Q: The target is a DUF4258 domain-containing protein from Alphaproteobacteria: MKPIVFAPQAPFKIAQRRLWSTWVERCVRQPDWIENDPTDPTVERRFAVIPEHDARVLRVAVRETEREFFVISAFFDRGARKRHAAKHL

The starting binder is a nanobody: EVQLLESGGGLVQAGDSLRLSCAASGRTLRIKLYGWFRQAPGKEREFVAAILWSVDIAYYADSVKGRFTISRDNAKNTVYLQMNSLKPEDTAIYYCAAAKSFSREYYSEESFYDYWGQGTQVTVSS

Computed backbone of the complex, before any changes:
């Protein structure tokens, strides 16, 4: 499996936001949907519904290379579900 | 900006195997999802299989599950569809498709895909 590596500030922010590392890993490895970042062509936004946390949508910004998944940020995105549904009507 | 070229189609007998290829060229770095669709005469185009490029996760229509395998070759920027135990009802034009996004909910909808190949004919005689 390709390793997951975190940007210097990401582990602190993830802990501060009380996110489980298993949620972040699930979102990176088995996303429910993926969008390209609108400003950085090397970055993706990966999304996963977290059933054990009220089905909230976790958003992870990640840069994938041949060698690793580089996690830049992670947080719950309150508008993500509606935006995703609206794009595909 | 992205071109998809299918190959490997042909005429085979029921029970035979066939492997389709889809070579992707152009600006492929932002492609997240590749799919195969097929259209039989007089029918709507239907989903066959899809592969999420970065994590090599595959999805299949129920009618082909266990018989067809989608795979990828990252170095050649090519997607394959291995079709085993072919049946006359698999006769169709097979299309490769690609999308700049991925959705577990919408991957089987043809409107989700941004780019399409011209198709390759597969004919399975009994």
């Amino acid at each position: 499996m390709k390793p997951i590596v975190f940007a210097p500030q990401a582990p602190f922010k993830i802990a501060q936001r009380r996110l489980w590392s298993t949620w972040v890993e699930r979102c990176v490895r088995q996303p429910d949907w993926i969008e390209n970042d609108p400003t950085d062509p090397t970055v993706e936004r990966r999304f996963a519904v977290i059933p054990e946390h009220d089905a909230r949508v976790l958003r992870v910004a990640v840069r994938e290379t041949e060698r690793e998944f580089f996690v830049i940020s992670a947080f719950f995105d309150r508008g993500a579900r509606k935006r995703h549904a609206a794009k595909h009507l | 900006e992205v071109q998809l070229l299918e190959s490997g189609g042909g005429l085979v007998q029921a029970g035979d195997s066939l492997r389709l290829s889809c070579a992707a060229s152009g600006r492929t770095l932002r492609i997240k999802l590749y799919g195969w669709f097929r259209q039989a005469p007089g029918k709507e185009r239907e989903f066959v299989a899809a592969i999420l490029w970065s994590v090599d996760i595959a999805y299949y229509a129920d009618s082909v599950k266990g018989r067809f395998t989608i795979s990828r070759d990252n170095a050649k920027n090519t997607v394959y569809l291995q079709m085993n135990s072919l049946k006359p009802e698999d006769t169709a034009i097979y299309y490769c498709a690609a999308a700049k996004s991925f959705s577990r909910e919408y991957y089987s909808e043809e409107s989700f895909y941004d780019y399409w190949g011209q198709g390759t004919q597969v004919t399975v005689s009994s």

Where do they meet?

A: The site centres on the target's strand from Asp32 to Asn36, with Glu44 and Arg46 on another strand and His84, Lys87 and His88 on a helix. The binder's CDR1 lies by Asn36 and Glu44, CDR2 reaches Arg46, and CDR3 spans the first strand and the helix. Numbering is sequential along each chain, not by an antibody scheme. All structures and binding effects here are computed, not measured.

Q: In CDR3, Ser103 hydrogen-bonds to the target's His84, while Arg104 forms a salt bridge with its Asp32 and bonds to nearby backbone. How do Ser103Arg and Arg104Trp together alter the interaction?

A: The predicted interaction is greatly diminished, and no reliable pose emerges. Tryptophan cannot keep the salt bridge, and arginine may crowd the helix, but either substitution could be responsible. The starting design remains the parent, the best so far, on which the next is built.

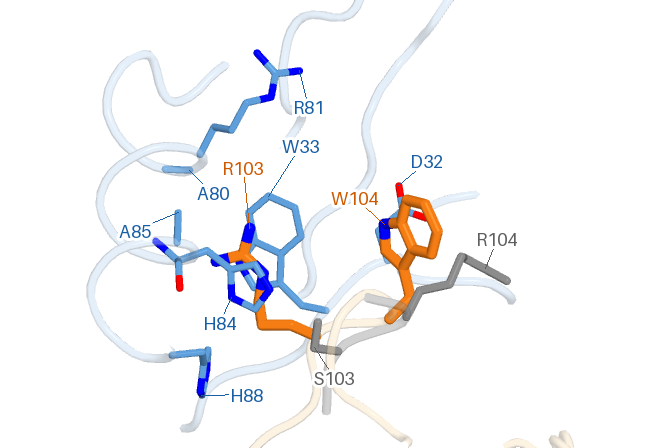
Ser103Arg and Arg104Trp are laid onto the parent's pose near Asp32, Trp33 and His84, with old side chains gray, new ones orange and target residues blue. Each close-up shows one of several predicted models, with close polar atoms joined by dashes; a bond that most other predictions lack is treated as absent in the text.

Q: Ser103 and Tyr106 both meet the target's His84, and the tyrosine also packs against His88. Is Ser103Asn with Tyr106Asp worth pursuing?

A: No, it is predicted to bind far worse, with no dependable placement. Losing an aromatic ring against two histidines is a plausible cause, though the asparagine may contribute.

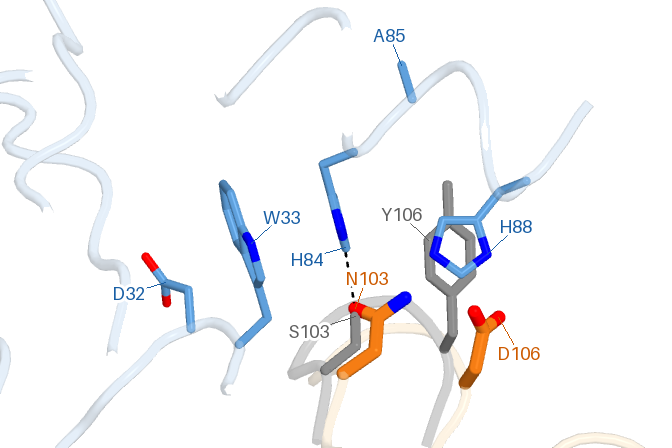
Ser103Asn and Tyr106Asp are shown with the target's Trp33, His84 and His88.

Q: Lys32 in CDR1 packs on the target's Ile34, hydrogen-bonds to Asn36 and forms a salt bridge with Glu44. Leu52 in CDR2 grazes Ile34. Would Lys32Arg with Leu52Ile strengthen the grip?

A: Yes, predicted binding is much stronger, and this becomes the parent. Arg32 keeps lysine's contacts and adds a hydrogen bond to the target's Pro41 backbone, while Ile52 still only grazes Ile34. The binder's Ser54 gains a bond to Glu44, and its Val55 settles against Phe69. Arginine's extra hydrogen-bond donors or a repositioned CDR2 could explain the gain.

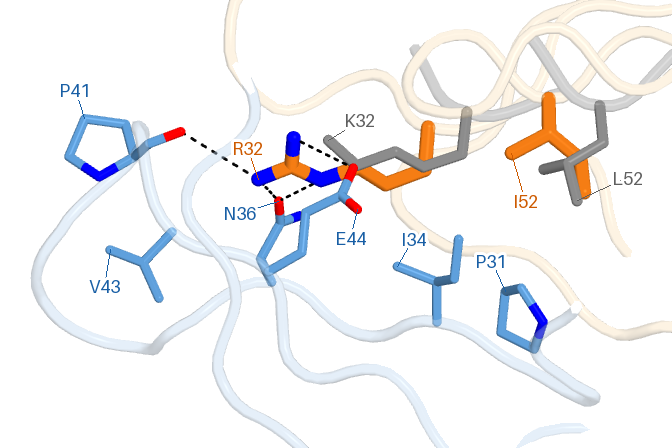
Lys32Arg and Leu52Ile are shown with the target's Ile34, Asn36, Pro41 and Glu44.

Q: Ser103 bonds to and rests on the target's His84, while Glu109, also in CDR3, has no steady contact. Could Ser103Glu with Glu109Arg boost affinity?

A: No, predicted affinity falls sharply. Glu103 gains a salt bridge with the target's Lys87, a hydrogen bond to His88 and packing on Trp33, but the binder's Tyr106 loses His84. Arg109 makes no lasting contact. The larger glutamate may displace the tyrosine, or the charge reversal at 109 may upset the loop.

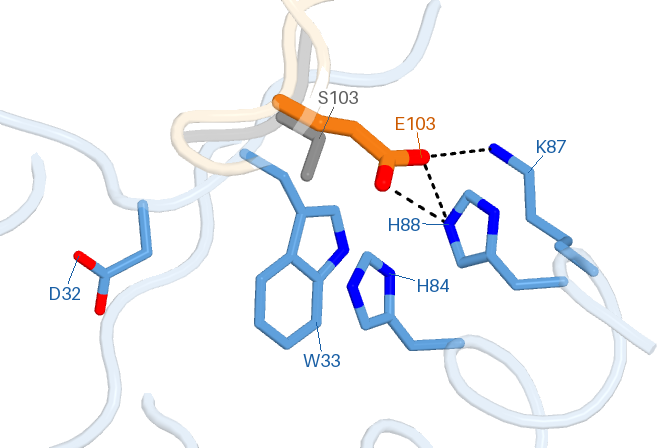
Ser103Glu is shown with the target's Trp33, His84, Lys87 and His88.

Q: Tell me whether Glu109Pro alone affects binding, given that the glutamate has no steady partner on the target.

A: It seems to: modelled binding weakens greatly. Pro109 has no steady partner either, yet the pose shifts, and the binder's Arg30 trades its bond to the target's Asp37 backbone for a salt bridge with Glu44. Glu109 may help shape CDR3, an effect that direct contacts would not show.

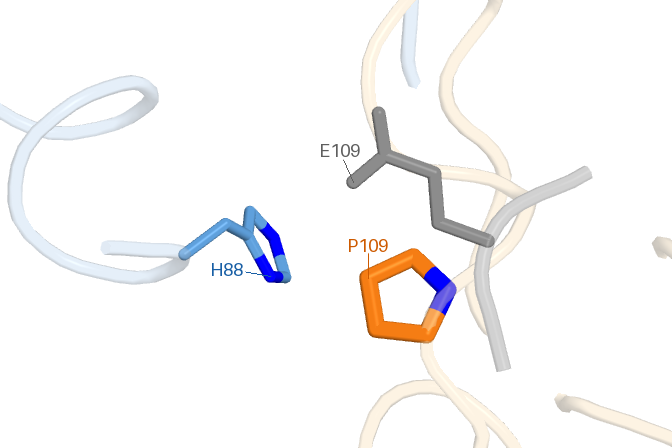
Glu109Pro is shown with the target's His88.

Q: Phe102 in CDR3 packs on the target's Asp32, Trp33 and Ile34 and pairs with the Ile34 backbone. Glu105 brushes His84. What do Phe102Leu and Glu105Thr do to the interaction?

A: It is much diminished in the prediction. Leu102 holds only Ile34, Thr105 has no steady contact, and the pose shifts, bringing the binder's Arg32 near the like-charged Arg46 of the target. Leucine probably covers too little of the strand, although threonine's part is not separated.

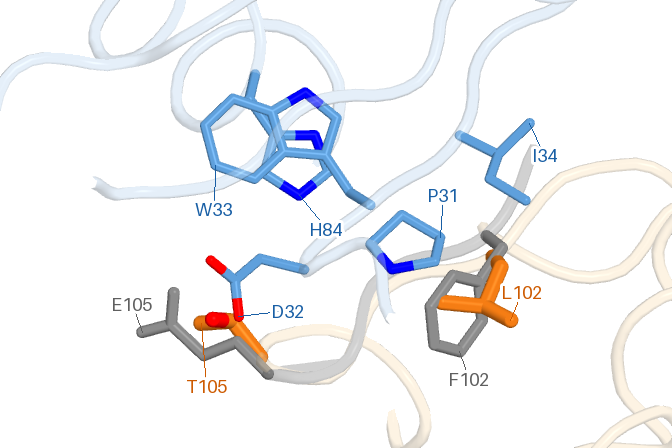
Phe102Leu and Glu105Thr are shown with the target's Asp32, Trp33, Ile34 and His84.

Q: Val55 in CDR2 rests on the target's Phe69, and Ser101 in CDR3 hydrogen-bonds to its Lys87. Is Val55Leu with Ser101Glu worth pursuing?

A: Yes, it is predicted to bind better and takes over as parent. Leu55 keeps Phe69 and also reaches the target's Pro31 and Arg46, apparently filling that patch more fully. Glu101 forms a salt bridge with Lys87 but lies against the negative Glu35, so its net contribution is uncertain.

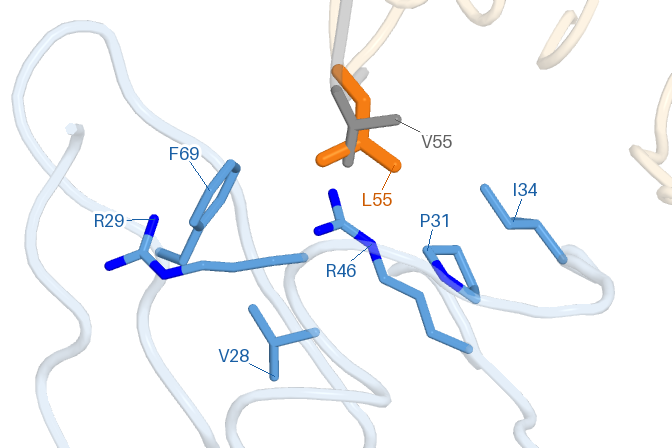
Val55Leu is shown with the target's Pro31, Arg46 and Phe69.

Q: Glu105 makes only glancing contact with the target's His84. Would Glu105Gln tighten the grip?

A: Yes, it strengthens predicted binding and is carried forward. Gln105 touches His84 just as lightly, and the only new contact is the binder's Ser54 packing on the target's Glu64. Shedding a negative charge may suit this acid-rich site, but the contacts offer little explanation.

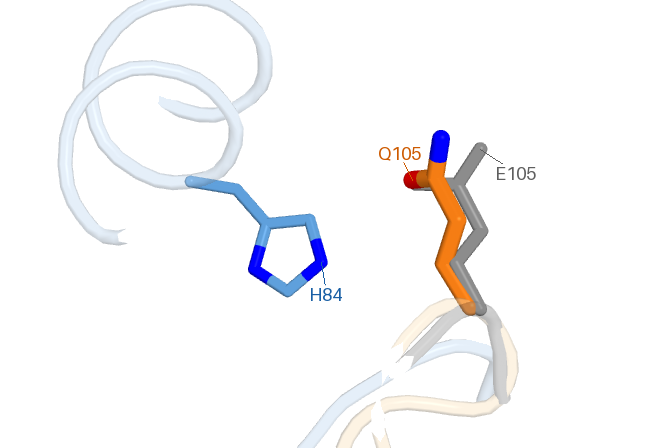
Glu105Gln is shown with the target's His84.

Q: Arg104 packs on the target's Asp32, pairs with its backbone and forms a salt bridge with it. Could Arg104Asn raise affinity?

A: No, it is expected to reduce affinity. Asn104 keeps the packing and backbone pairing but offers a neutral hydrogen bond in place of the salt bridge. That suggests the positive charge itself is useful.

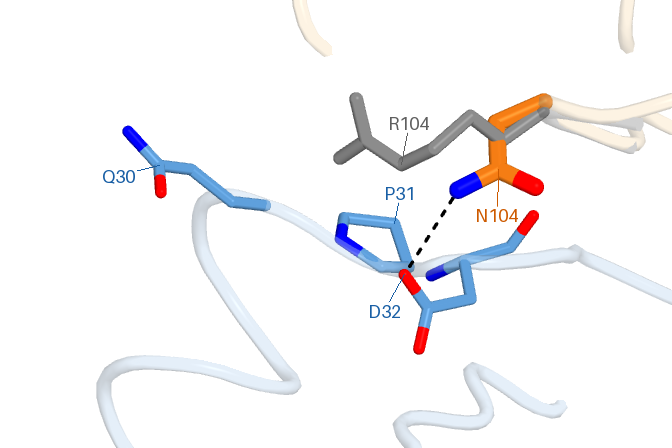
Arg104Asn is shown with the target's Gln30, Pro31 and Asp32.

Q: Arg32 now contacts the target's Ile34, Asn36 and Glu44, plus the backbone of Pro41 and Val43. Glu101 sits between its Glu35 and Lys87. Do Arg32Lys and Glu101Ala together affect binding?

A: They don't appear to: predicted binding is about level, and the parent stays. Lys32 loses the backbone bonds but keeps the Glu44 salt bridge. Ala101 merely brushes Ile34, giving up both attraction to Lys87 and repulsion from Glu35. The substitutions could offset each other, but this cautions against crediting the earlier gains to Arg32 or Glu101 alone.

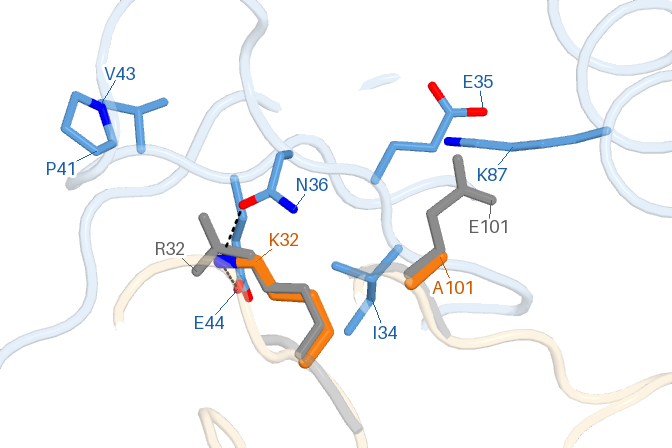
Arg32Lys and Glu101Ala are shown with the target's Glu35, Asn36, Glu44 and Lys87.

Q: Phe102 covers the target's Asp32 to Ile34, and Phe112, late in CDR3, packs on its His88. How do Phe102Gln and Phe112Gln change the interaction?

A: It is predicted to be severely diminished, with no convincing pose. Flexible, polar glutamines probably cannot replace the broad packing of the rings, though which loss matters more is unresolved.

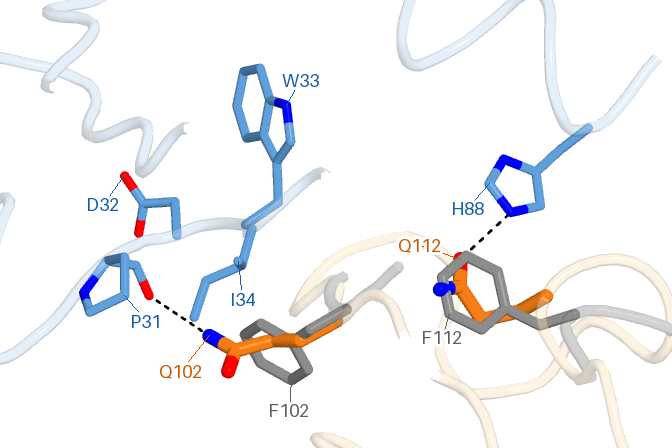
Phe102Gln and Phe112Gln are shown with the target's Trp33, Ile34 and His88.

Q: Ile57 in CDR2 just grazes the target's Arg29. Is Ile57Met worth pursuing?

A: Not for binding, which is predicted to be essentially unchanged, so isoleucine stays. Met57 skims the target's Arg29 and Gln30, probably too lightly to matter.

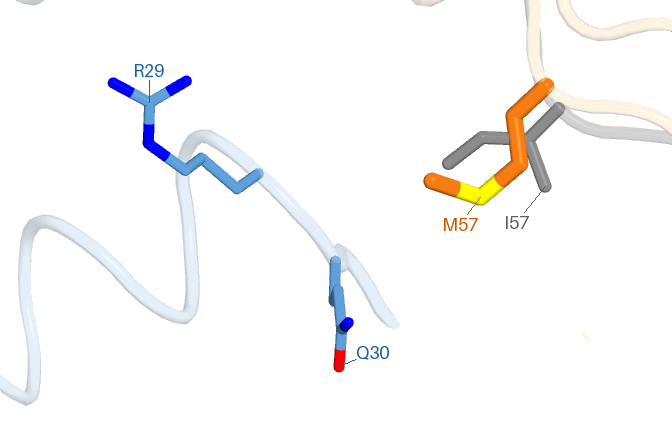
Ile57Met is shown with the target's Arg29 and Gln30.

Q: Arg32 has its salt bridge to the target's Glu44, packing on Ile34, and bonds to Asn36 and nearby backbone. Would Arg32Asn strengthen the grip?

A: No, it weakens the modelled grip. Asn32 keeps Ile34 and Asn36 but loses Glu44 and the bonds to Pro41 and Val43. Since lysine is tolerated without those backbone bonds, a long, positive side chain is likely what counts.

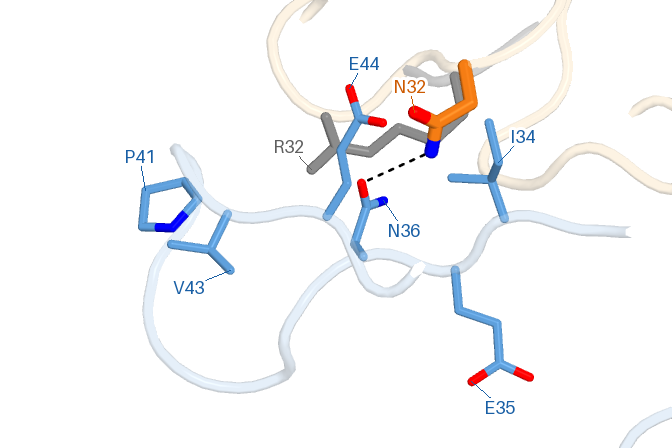
Arg32Asn is shown with the target's Ile34, Asn36 and Glu44.

Q: Leu55 nestles against the target's Arg29, Pro31, Arg46 and Phe69, and Phe112 against its His88. Could Leu55Phe with Phe112Tyr boost affinity?

A: No, computed affinity drops steeply. Phe55 leaves the patch and only skims the target's Glu64, Tyr112 loses steady contact, and the binder's Ser54 loses its bond to Arg46. The ring at 55 may be too bulky, or the added hydroxyl at 112 may fit poorly.

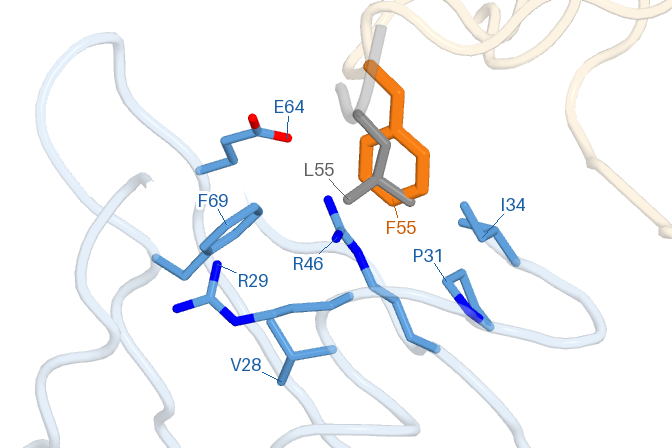
Leu55Phe is shown with the target's Pro31, Arg46, Glu64 and Phe69.

Q: In this parent, Glu109 lightly brushes the target's His88. Tell me whether Glu109Ile affects binding.

A: It seems to: predicted binding is far weaker, and no trustworthy pose is found. So slight a contact cannot explain that. With arginine and proline also appearing in much poorer designs, glutamate may support the loop's conformation.

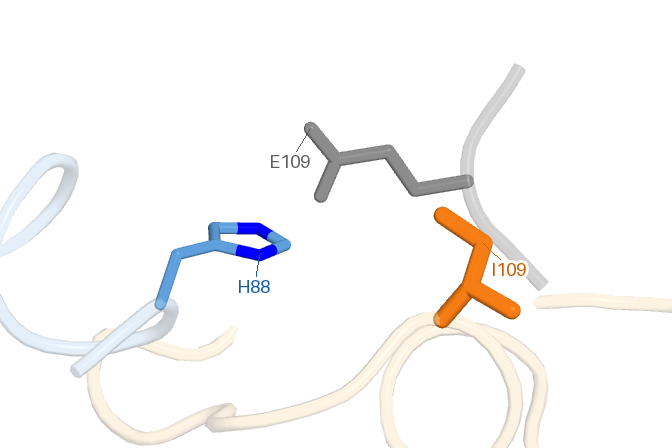
Glu109Ile is laid onto the parent's pose near the target's His88.

Q: Arg30 in CDR1 packs on the target's Asn36 and Pro41, bonds to the Asp37 backbone, and uses its own backbone to bond to Asn36. How does Arg30Gly alter the interaction?

A: It leaves the predicted strength about the same, and the parent is kept. Gly30 retains only the backbone bond to Asn36, and the binder's Lys100 loses its own bond to that residue. The arginine side chain apparently adds little despite its contacts.

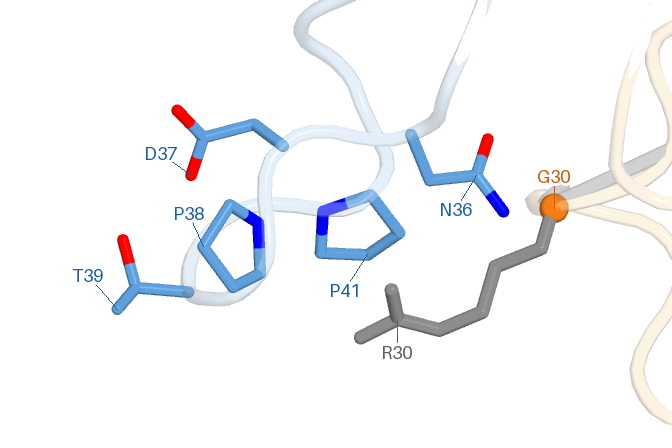
Arg30Gly is shown with the target's Asn36, Asp37 and Pro41.

Q: Leu55 packs among the target's Arg29, Pro31, Arg46 and Phe69. Is Leu55Gln worth pursuing?

A: No, it is predicted to bind much worse. Gln55 hydrogen-bonds to Arg46 and the Arg29 backbone but gives up the packing, while the binder's Ser54 swaps its bond from the target's Glu44 to Glu64. Polar bonds seem a poor exchange for nonpolar contact here.

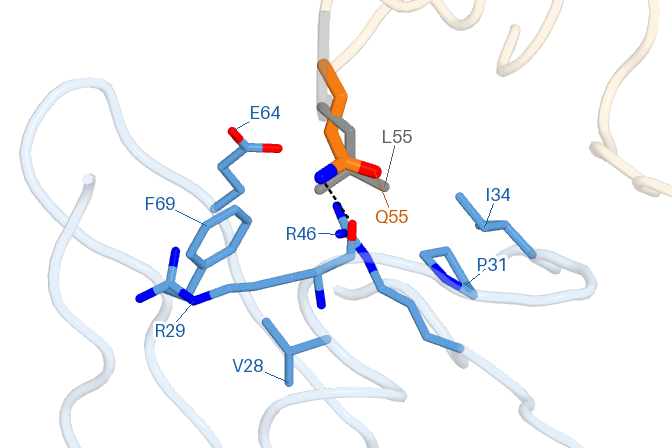
Leu55Gln is shown with the target's Arg29, Pro31, Arg46 and Phe69.

Q: Which design is best overall?

A: The one carrying Lys32Arg, Leu52Ile, Val55Leu, Ser101Glu and Glu105Gln. It has a confidently modelled interface and is predicted to bind far better than the start.

Its sequence is: EVQLLESGGGLVQAGDSLRLSCAASGRTLRIRLYGWFRQAPGKEREFVAAIIWSLDIAYYADSVKGRFTISRDNAKNTVYLQMNSLKPEDTAIYYCAAAKEFSRQYYSEESFYDYWGQGTQVTVSS

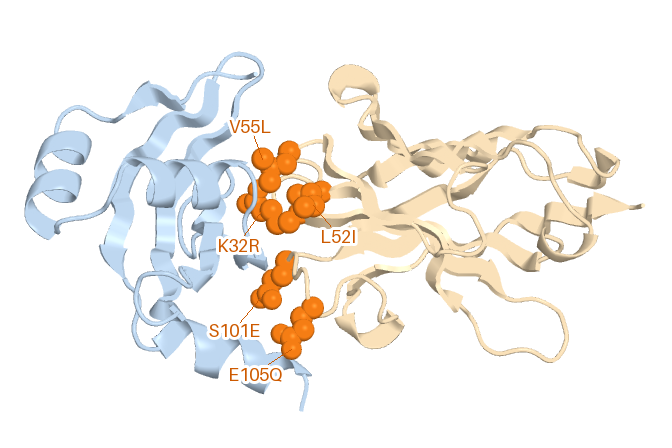
The final complex shows the target in pale blue and the binder in pale orange, with side chains that differ from the start as orange spheres.

Q: What does this target want from a binder?

A: The predictions favor positive side chains at binder positions 32 and 104, facing the target's Glu44 and Asp32, and a medium-sized nonpolar leucine at 55 against its Pro31 and Phe69. They favor glutamine over glutamate at 105, and keeping Glu109 despite its scant contact. On evidence from paired substitutions only, they also favor Phe102 along the target's strand, and a small Ser103 with aromatic Tyr106 and Phe112 against its helix. Binder positions 30, 57 and perhaps 101 look more forgiving. The predictions argue against neutralizing the two positive anchors, making 55 polar or bulky, stripping CDR3 of its rings, or assuming that more hydrogen bonds mean a better design.